# Substitutions in an antibody Fv against aspartate dehydrogenase

The target is a bacterial aspartate dehydrogenase.

Target sequence: MFGKKTVQKASYDKENQIPILKCSICNGERVAGFKNIHTGKFEEVMFIKTERDLEEFKAKYGVETIGKEY

Starting Fv, numbered sequentially along each chain: VH: EVKLLESGPGLVAPSESLSITCTISGFSLTDYAVSWIRQPPGKGLEWLGVISSKGKKHFNSLFKSRLSITRDNSKSQVFLEMDSLQTDDTAMYYCAKLIAATILDYWGQGTSVTVSS VL: EIVMTQSPKFMSTSIGDRVNITCKATQNIGKQVTWYQQKPGQSPQALIFLANLLNTGVPARFTGSGSGTDFTLTINNVKSEDLADYFCLQGLSYPLTFGSGTKLEIK

In silico complex, binder last:
Amino acid sequence: MFGKKTVQKASYDKENQIPILKCSICNGERVAGFKNIHTGKFEEVMFIKTERDLEEFKAKYGVETIGKEY
Amino acid sequence: EVKLLESGPGLVAPSESLSITCTISGFSLTDYAVSWIRQPPGKGLEWLGVISSKGKKHFNSLFKSRLSITRDNSKSQVFLEMDSLQTDDTAMYYCAKLIAATILDYWGQGTSVTVSS
Amino acid sequence: EIVMTQSPKFMSTSIGDRVNITCKATQNIGKQVTWYQQKPGQSPQALIFLANLLNTGVPARFTGSGSGTDFTLTINNVKSEDLADYFCLQGLSYPLTFGSGTKLEIK
Repeated sequence: MFGKKTVQKASYDKENQIPILKCSICNGERVAGFKNIHTGKFEEVMFIKTERDLEEFKAKYGVETIGKEY
Repeated sequence: EVKLLESGPGLVAPSESLSITCTISGFSLTDYAVSWIRQPPGKGLEWLGVISSKGKKHFNSLFKSRLSITRDNSKSQVFLEMDSLQTDDTAMYYCAKLIAATILDYWGQGTSVTVSS
Repeated sequence: EIVMTQSPKFMSTSIGDRVNITCKATQNIGKQVTWYQQKPGQSPQALIFLANLLNTGVPARFTGSGSGTDFTLTINNVKSEDLADYFCLQGLSYPLTFGSGTKLEIK
């Protein structure tokens, strides 16, 4: 059966990080990544240009819950 | 799709013990912690305890002498045991997915437990 | 243990109003608070986490603010479907502790 591409899975520090979509008010750019809940450090992972990009990020990292930050 | 489903006895006699099973899907117990929470009728939420992704356990001190939390990763199940139930243990019991030790992002529908003779 | 003091216990409001619900922690918890909505007969659902991050799918009329010890959930332009109990949760340390809840009624 053809036509289905398996997405390579990746991991993140699930104990100390939460997934965040950073949304720039100035230019509309969105960056998906992980915020450390103790330090506030944001690790940028993927620029999000389309909703397909966002779904790809979610699938790659097994993310269901994502917060928006401006 | 993340789901959690609690299954319990419904009715428990005073002084007996409670066993509830949480069956999960859409995530692995080795990736995320699962917490237990209860809600007495018409009242607020009480956090009971947690089993972490690595199997470490933490209990609310108000209940810790009576609680046991265990899991079976191969069956995607988490188990709550509570001893010496009394009528004020009557509540809706929930399991919930815990992310980053701070957010209960997905909750089961709950199972009602009534303690009465 | 960190105690979360939530107020008010009850609030009766009209459609279109603005509602503020507060939680105060007994110690500095940074931004480690989550707000939950529990509609009648349902389990809780997360609205706002880390004090001000809107959960996906939650209407933008819900906002969160505060850090340290004082936190506020604001509901702008209240709608009939906002009839629910609302709870805060501190997530800094175990035991996780909830506010006592706010019952929101719509006139």

All structures and outcomes described here come from computed predictions, not from measurements.

Variant 1. The starting Fv, as the working design, receives VH Y32H, I99M and Y106I. VH Y32 hydrogen-bonds to target Y12 and lies against K14, while VH I99 and Y106 touch target T65 and E64, respectively. Predicted affinity is far lower. The model cannot place this variant reliably, and no single substitution can be blamed.

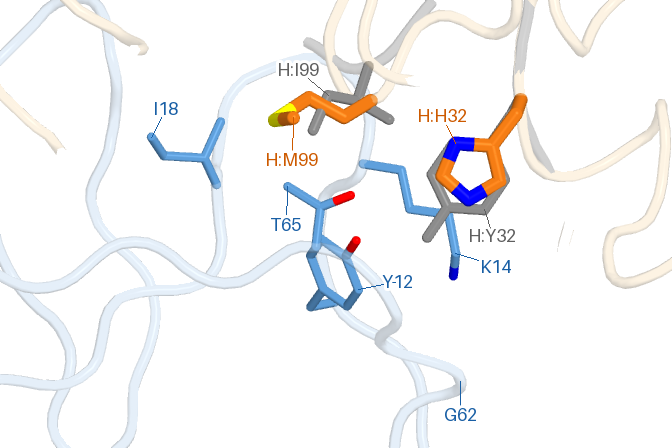
VH Y32H and I99M overlaid on the earlier pose near target Y12, K14 and T65, with old side chains gray, new ones orange and target residues blue. These views use one predicted model apiece and draw its polar contacts as dashes; the discussion ignores those that don't recur across predictions.

Variant 2. VH Y32F, I99E and Y106L replace the same residues, which meet target Y12, K14, T65 and E64. The result is lower predicted affinity. The binding geometry is uncertain, so contacts offer no explanation.

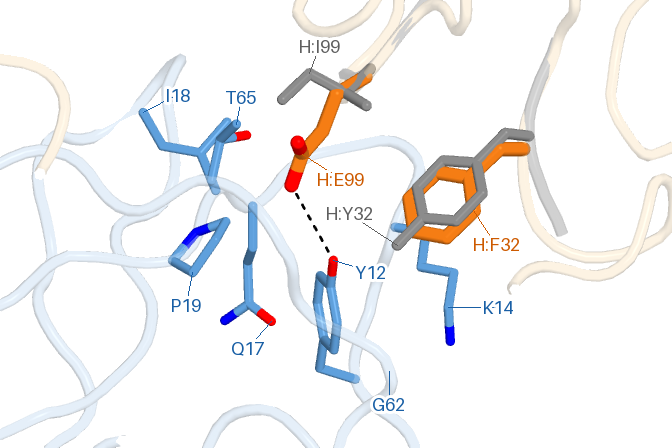
VH I99E and Y32F with target Y12, K14, I18 and T65.

Variant 3. VH Y32F alone removes the hydroxyl from the residue that hydrogen-bonds to target Y12. Predicted affinity is much lower, and no dependable pose emerges. The hydroxyl appears to matter in the starting interface, perhaps through that bond.

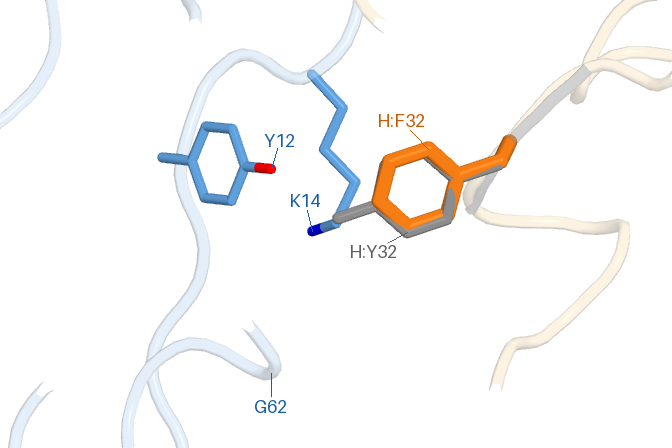
VH Y32F overlaid on the earlier pose beside target Y12 and K14.

Variant 4. VH S53D changes a serine that hydrogen-bonds to target E15. This gives far lower predicted affinity. The new contacts cannot be read with confidence, but replacing a hydrogen-bond donor with a carboxylate plausibly repels the glutamate.

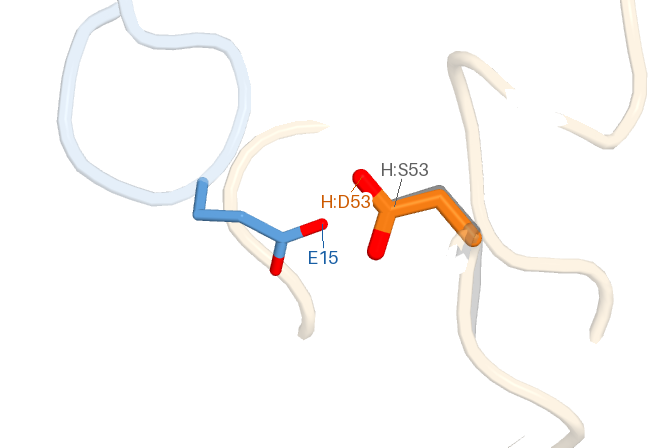
VH S53D overlaid on the earlier pose beside target E15.

Variant 5. VH D105L is combined with VL F49M and T56P. The aspartate hydrogen-bonds to target T65, the phenylalanine covers target I18, T65 and G67, and the threonine bonds to the backbone of target I66. Predicted affinity is lower. Without a trustworthy pose, lost polar bonds cannot be distinguished from lost aromatic packing as the cause.

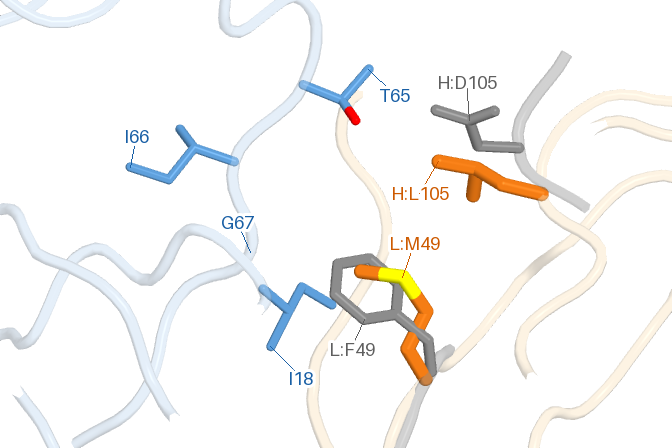
VL F49M and VH D105L with target I18, T65 and G67.

Variant 6. VH D31N, Y32I and S53R alter the residues facing target K14, Y12 and E15. Predicted affinity falls far below that of the working design. The complex is too uncertain to show whether the arginine pairs with target E15.

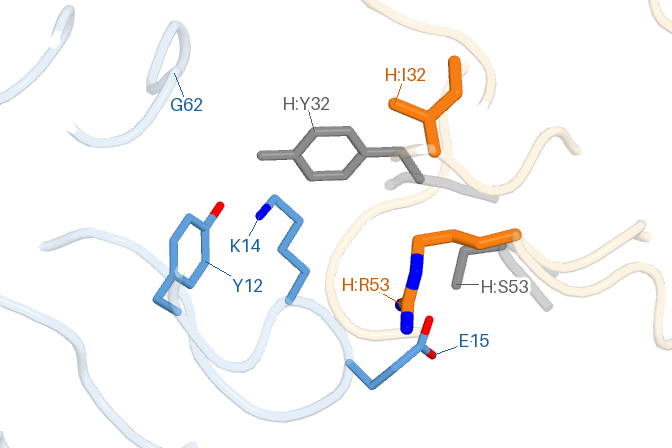
VH Y32I and S53R overlaid on the earlier pose near target Y12, K14 and E15.

Variant 7. VH D105H replaces the aspartate that touches and hydrogen-bonds to target T65. The variant has lower predicted affinity and no reliable placement. A compact carboxylate may suit the threonine better than an imidazole does. The starting Fv remains the working design.

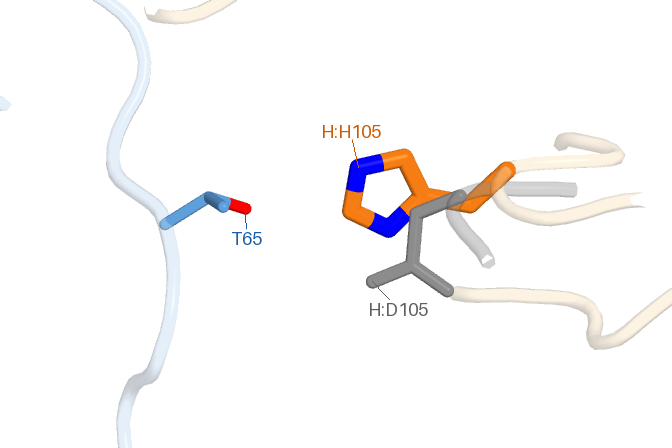
VH D105H beside target T65.

Variant 8. VL L54Y changes a CDR-L2 leucine that only grazes target I66, G67 and K68. Predicted affinity is far higher, and this becomes the working design. The tyrosine forms a main-chain hydrogen bond with the backbone of target K68 and rests against target Y70. Its ring probably steadies the loop along the target strand, outweighing the loss of two contacts: VH Y106 with target E64, and VL T56 with target I66.

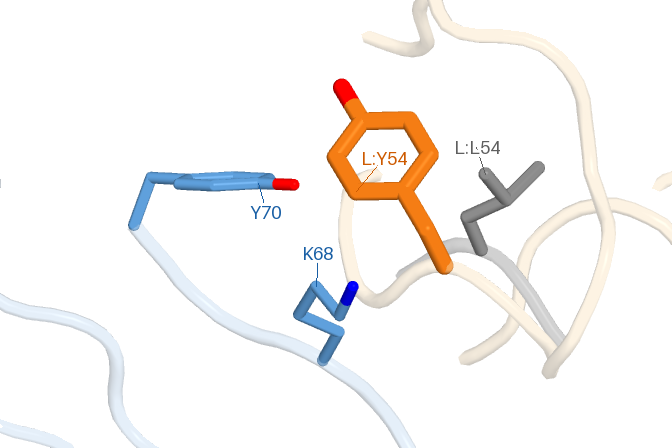
VL L54Y with target K68 and Y70.

Variant 9. VH D31Y and Y106W accompany the reversion VL Y54L. VH D31 touches target K14, VH Y106 brushes target E64 and T65, and VL Y54 engages target K68 and Y70. Predicted affinity is much lower, with no dependable pose. Losing VL Y54 is a likely contributor, although the larger VH side chains may add to the cost.

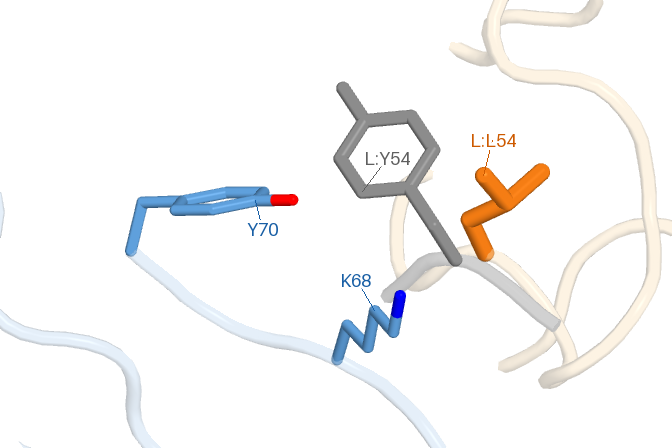
VL Y54L with target K68 and Y70.

Variant 10. VH Y32F is joined by VL G30K and L53I. The tyrosine contacts target Y12 and K14, the glycine has no consistent partner, and the leucine meets target I20 and E69. Predicted affinity is higher, and all three substitutions are carried forward. VL I53 extends its contacts to target G67 and K68, VL K30 skims target H38, and VL F49 loses target I18. VH F32 keeps target K14 but gives up the bond to Y12. Since Y32F alone was costly, a closer CDR-L2 fit may now compensate for the missing hydroxyl.

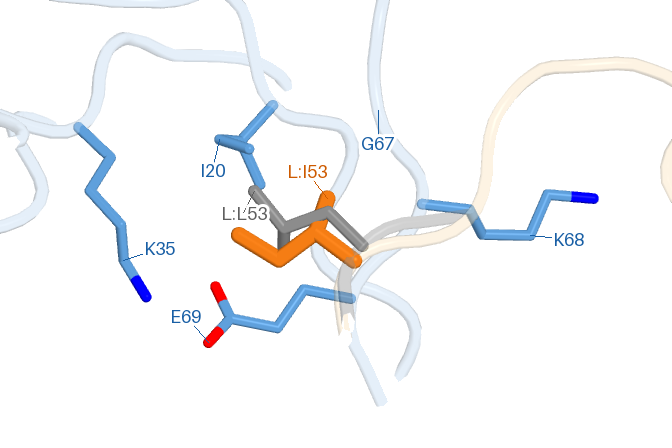
VL L53I with target I20, G67, K68 and E69.

Variant 11. VH I99L moves the branch point of a CDR-H3 side chain lying against target I18 and T65. Predicted affinity is essentially unchanged, and the substitution is not kept. Leucine retains both partners. VH A101 gains packing and a backbone hydrogen bond with target E15 while VL F49 loses target G67, changes that may offset each other.

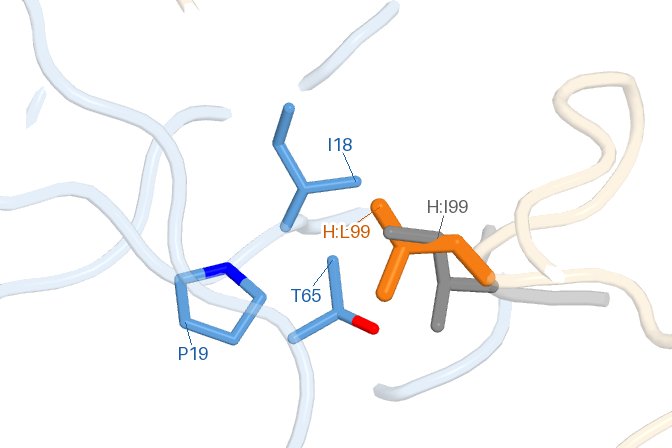
VH I99L with target I18, P19 and T65.

Variant 12. VH L98A and I99L are combined with VL Q32L. VH L98 has no persistent target contact, VH I99 touches target I18 and T65, and VL Q32 hydrogen-bonds to the backbone of target I37. Higher predicted affinity makes this the working design. VH A98 still has no partner, and the contact shifts of variant 11 recur. VL L32 and VH I103 now both lie against target I37. Nonpolar enclosure of that isoleucine is a plausible reason, although VL Q32L is not tested apart from VH L98A.

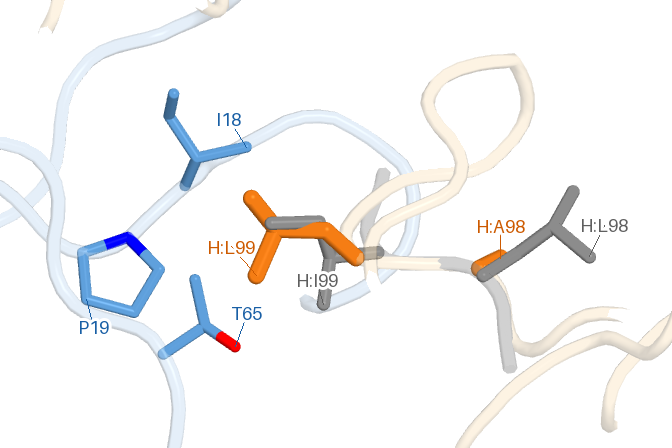
VH I99L and L98A with target I18, P19 and T65.

Variant 13. VH T102I replaces a threonine in marginal contact with target I37. Predicted affinity stays about the same, and the working design stands. The new isoleucine meets target I37, but VH I103 shifts from there to target I18, and VH A101 loses target E15. Although VL F49 regains target G67, the net effect seems to be an exchange of contacts.

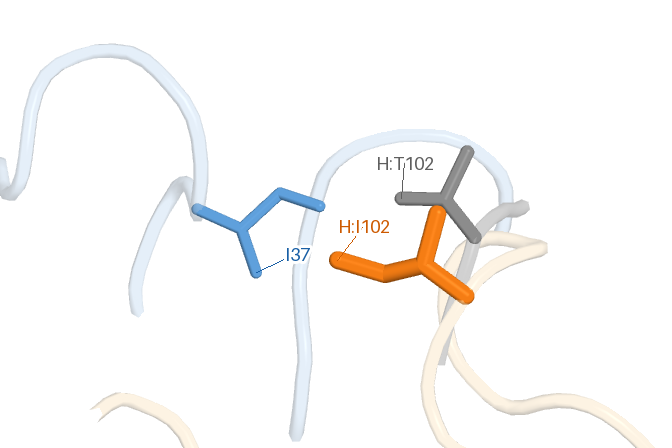
VH T102I beside target I37.

Variant 14. VH A101P changes the alanine that touches target E15 and bonds to its backbone. There is no clear change in predicted affinity, and alanine is retained. Proline, which lacks an amide hydrogen, keeps the packing but not the bond, and VH A100 loses target I37. These lost interactions apparently contribute little here.

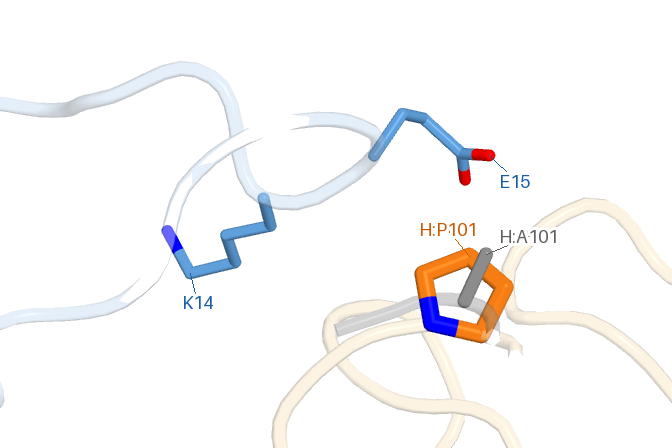
VH A101P with target K14 and E15.

Variant 15. VH D31Q comes with VL L50V and Y54H. The aspartate touches target K14, the leucine spans target I18 and I37, and the tyrosine engages target K68 and Y70. Predicted affinity is far lower, so none is kept. Glutamine preserves its contact, but valine no longer reaches target I18, and histidine loses target Y70 despite keeping the backbone bond to K68. A bond that VL K30 now makes to the backbone of target H38 also disappears. Reduced CDR-L2 packing is a likely cause.

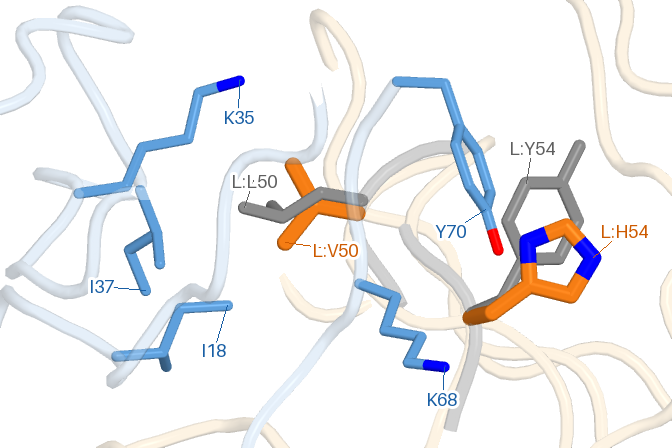
VL Y54H and L50V with target I18, I37, K68 and Y70.

Variant 16. VH L99A is combined with VL I53T and Y54I. The leucine contacts target I18 and T65, while the two VL residues cover target I20 and G67 through Y70. Much lower predicted affinity leaves the working design in place. Neither VL position retains a stable contact, and VH A99 touches target I37 instead, which VH I103 loses. The smaller side chains probably let the Fv slip from the target strands.

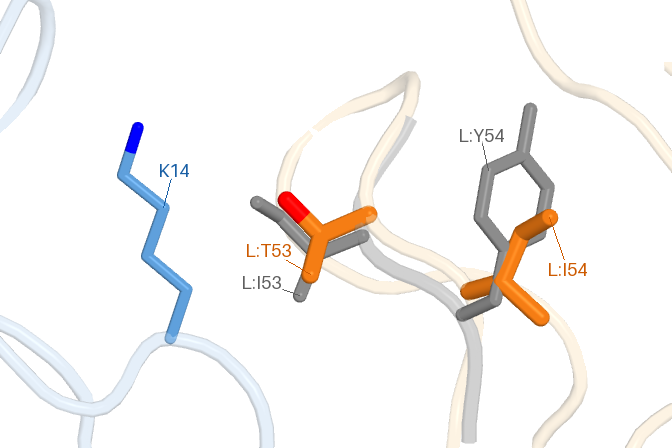
VL I53T and Y54I with target K14, the earlier Fv overlaid on the new pose.

Variant 17. VH F32W and D105S accompany VL T56Y. The phenylalanine lies against target K14, the aspartate hydrogen-bonds to target T65, and the threonine bonds to the backbone of target I66. Predicted affinity is lower, and the variant is set aside. VL Y56 bonds to target E51 and the I66 backbone and contacts target L54 and K68, while VH W32 keeps target K14. VH S105, however, scarcely reaches target T65, and other CDR-H3 contacts rearrange. Losing VH D105 may outweigh the additions, consistent with variants 5 and 7.

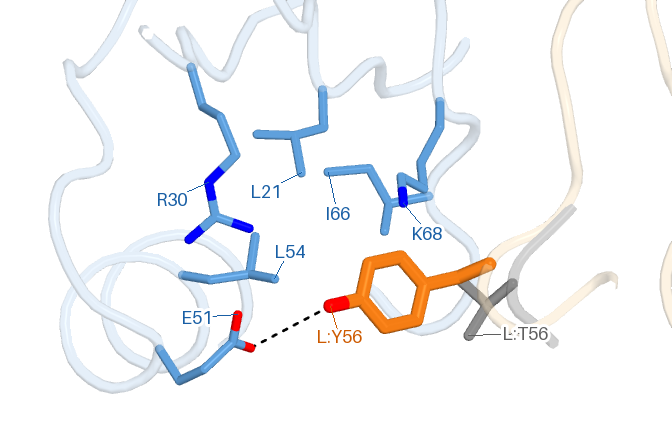
VL T56Y with target E51, L54, I66 and K68.

The best design overall is variant 12, whose predicted affinity is far higher than that of the starting Fv and whose interface is confidently modelled. It carries VH Y32F, L98A and I99L with VL G30K, Q32L, L53I and L54Y.

Final sequences: VH: EVKLLESGPGLVAPSESLSITCTISGFSLTDFAVSWIRQPPGKGLEWLGVISSKGKKHFNSLFKSRLSITRDNSKSQVFLEMDSLQTDDTAMYYCAKALAATILDYWGQGTSVTVSS VL: EIVMTQSPKFMSTSIGDRVNITCKATQNIKKLVTWYQQKPGQSPQALIFLANIYNTGVPARFTGSGSGTDFTLTINNVKSEDLADYFCLQGLSYPLTFGSGTKLEIK

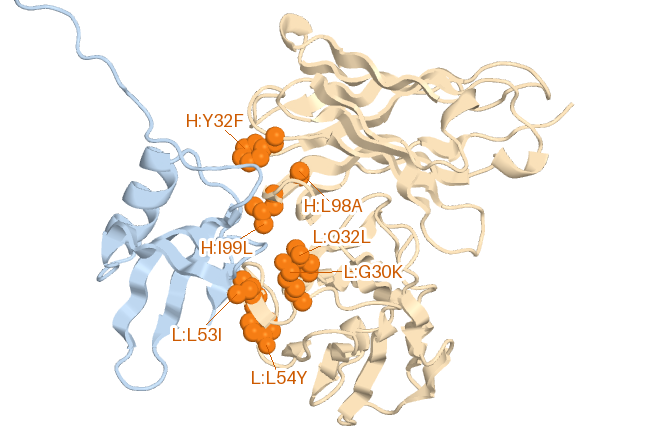
The final complex, with the target pale blue, the Fv pale orange and side chains that differ from the start as orange spheres.

The predictions favor a binder whose CDR-L2 lies along target residues G67 to Y70. The clearest preference is for tyrosine at VL 54, combining a backbone bond to target K68 with ring contact to Y70. Combined substitutions also support substantial aliphatic side chains at VL 32, 50 and 53 and VH 99, covering target I18, I20 and I37. Among polar contacts, the predictions favor aspartate at VH 105 opposite target T65. VH 32 accommodates tyrosine or phenylalanine against target K14, though phenylalanine succeeds only alongside VL changes. They disfavor an acid at VH 53 near target E15 and smaller side chains at the main CDR-L2 contacts, and they show no gain from CDR-H3 changes that merely trade one contact for another.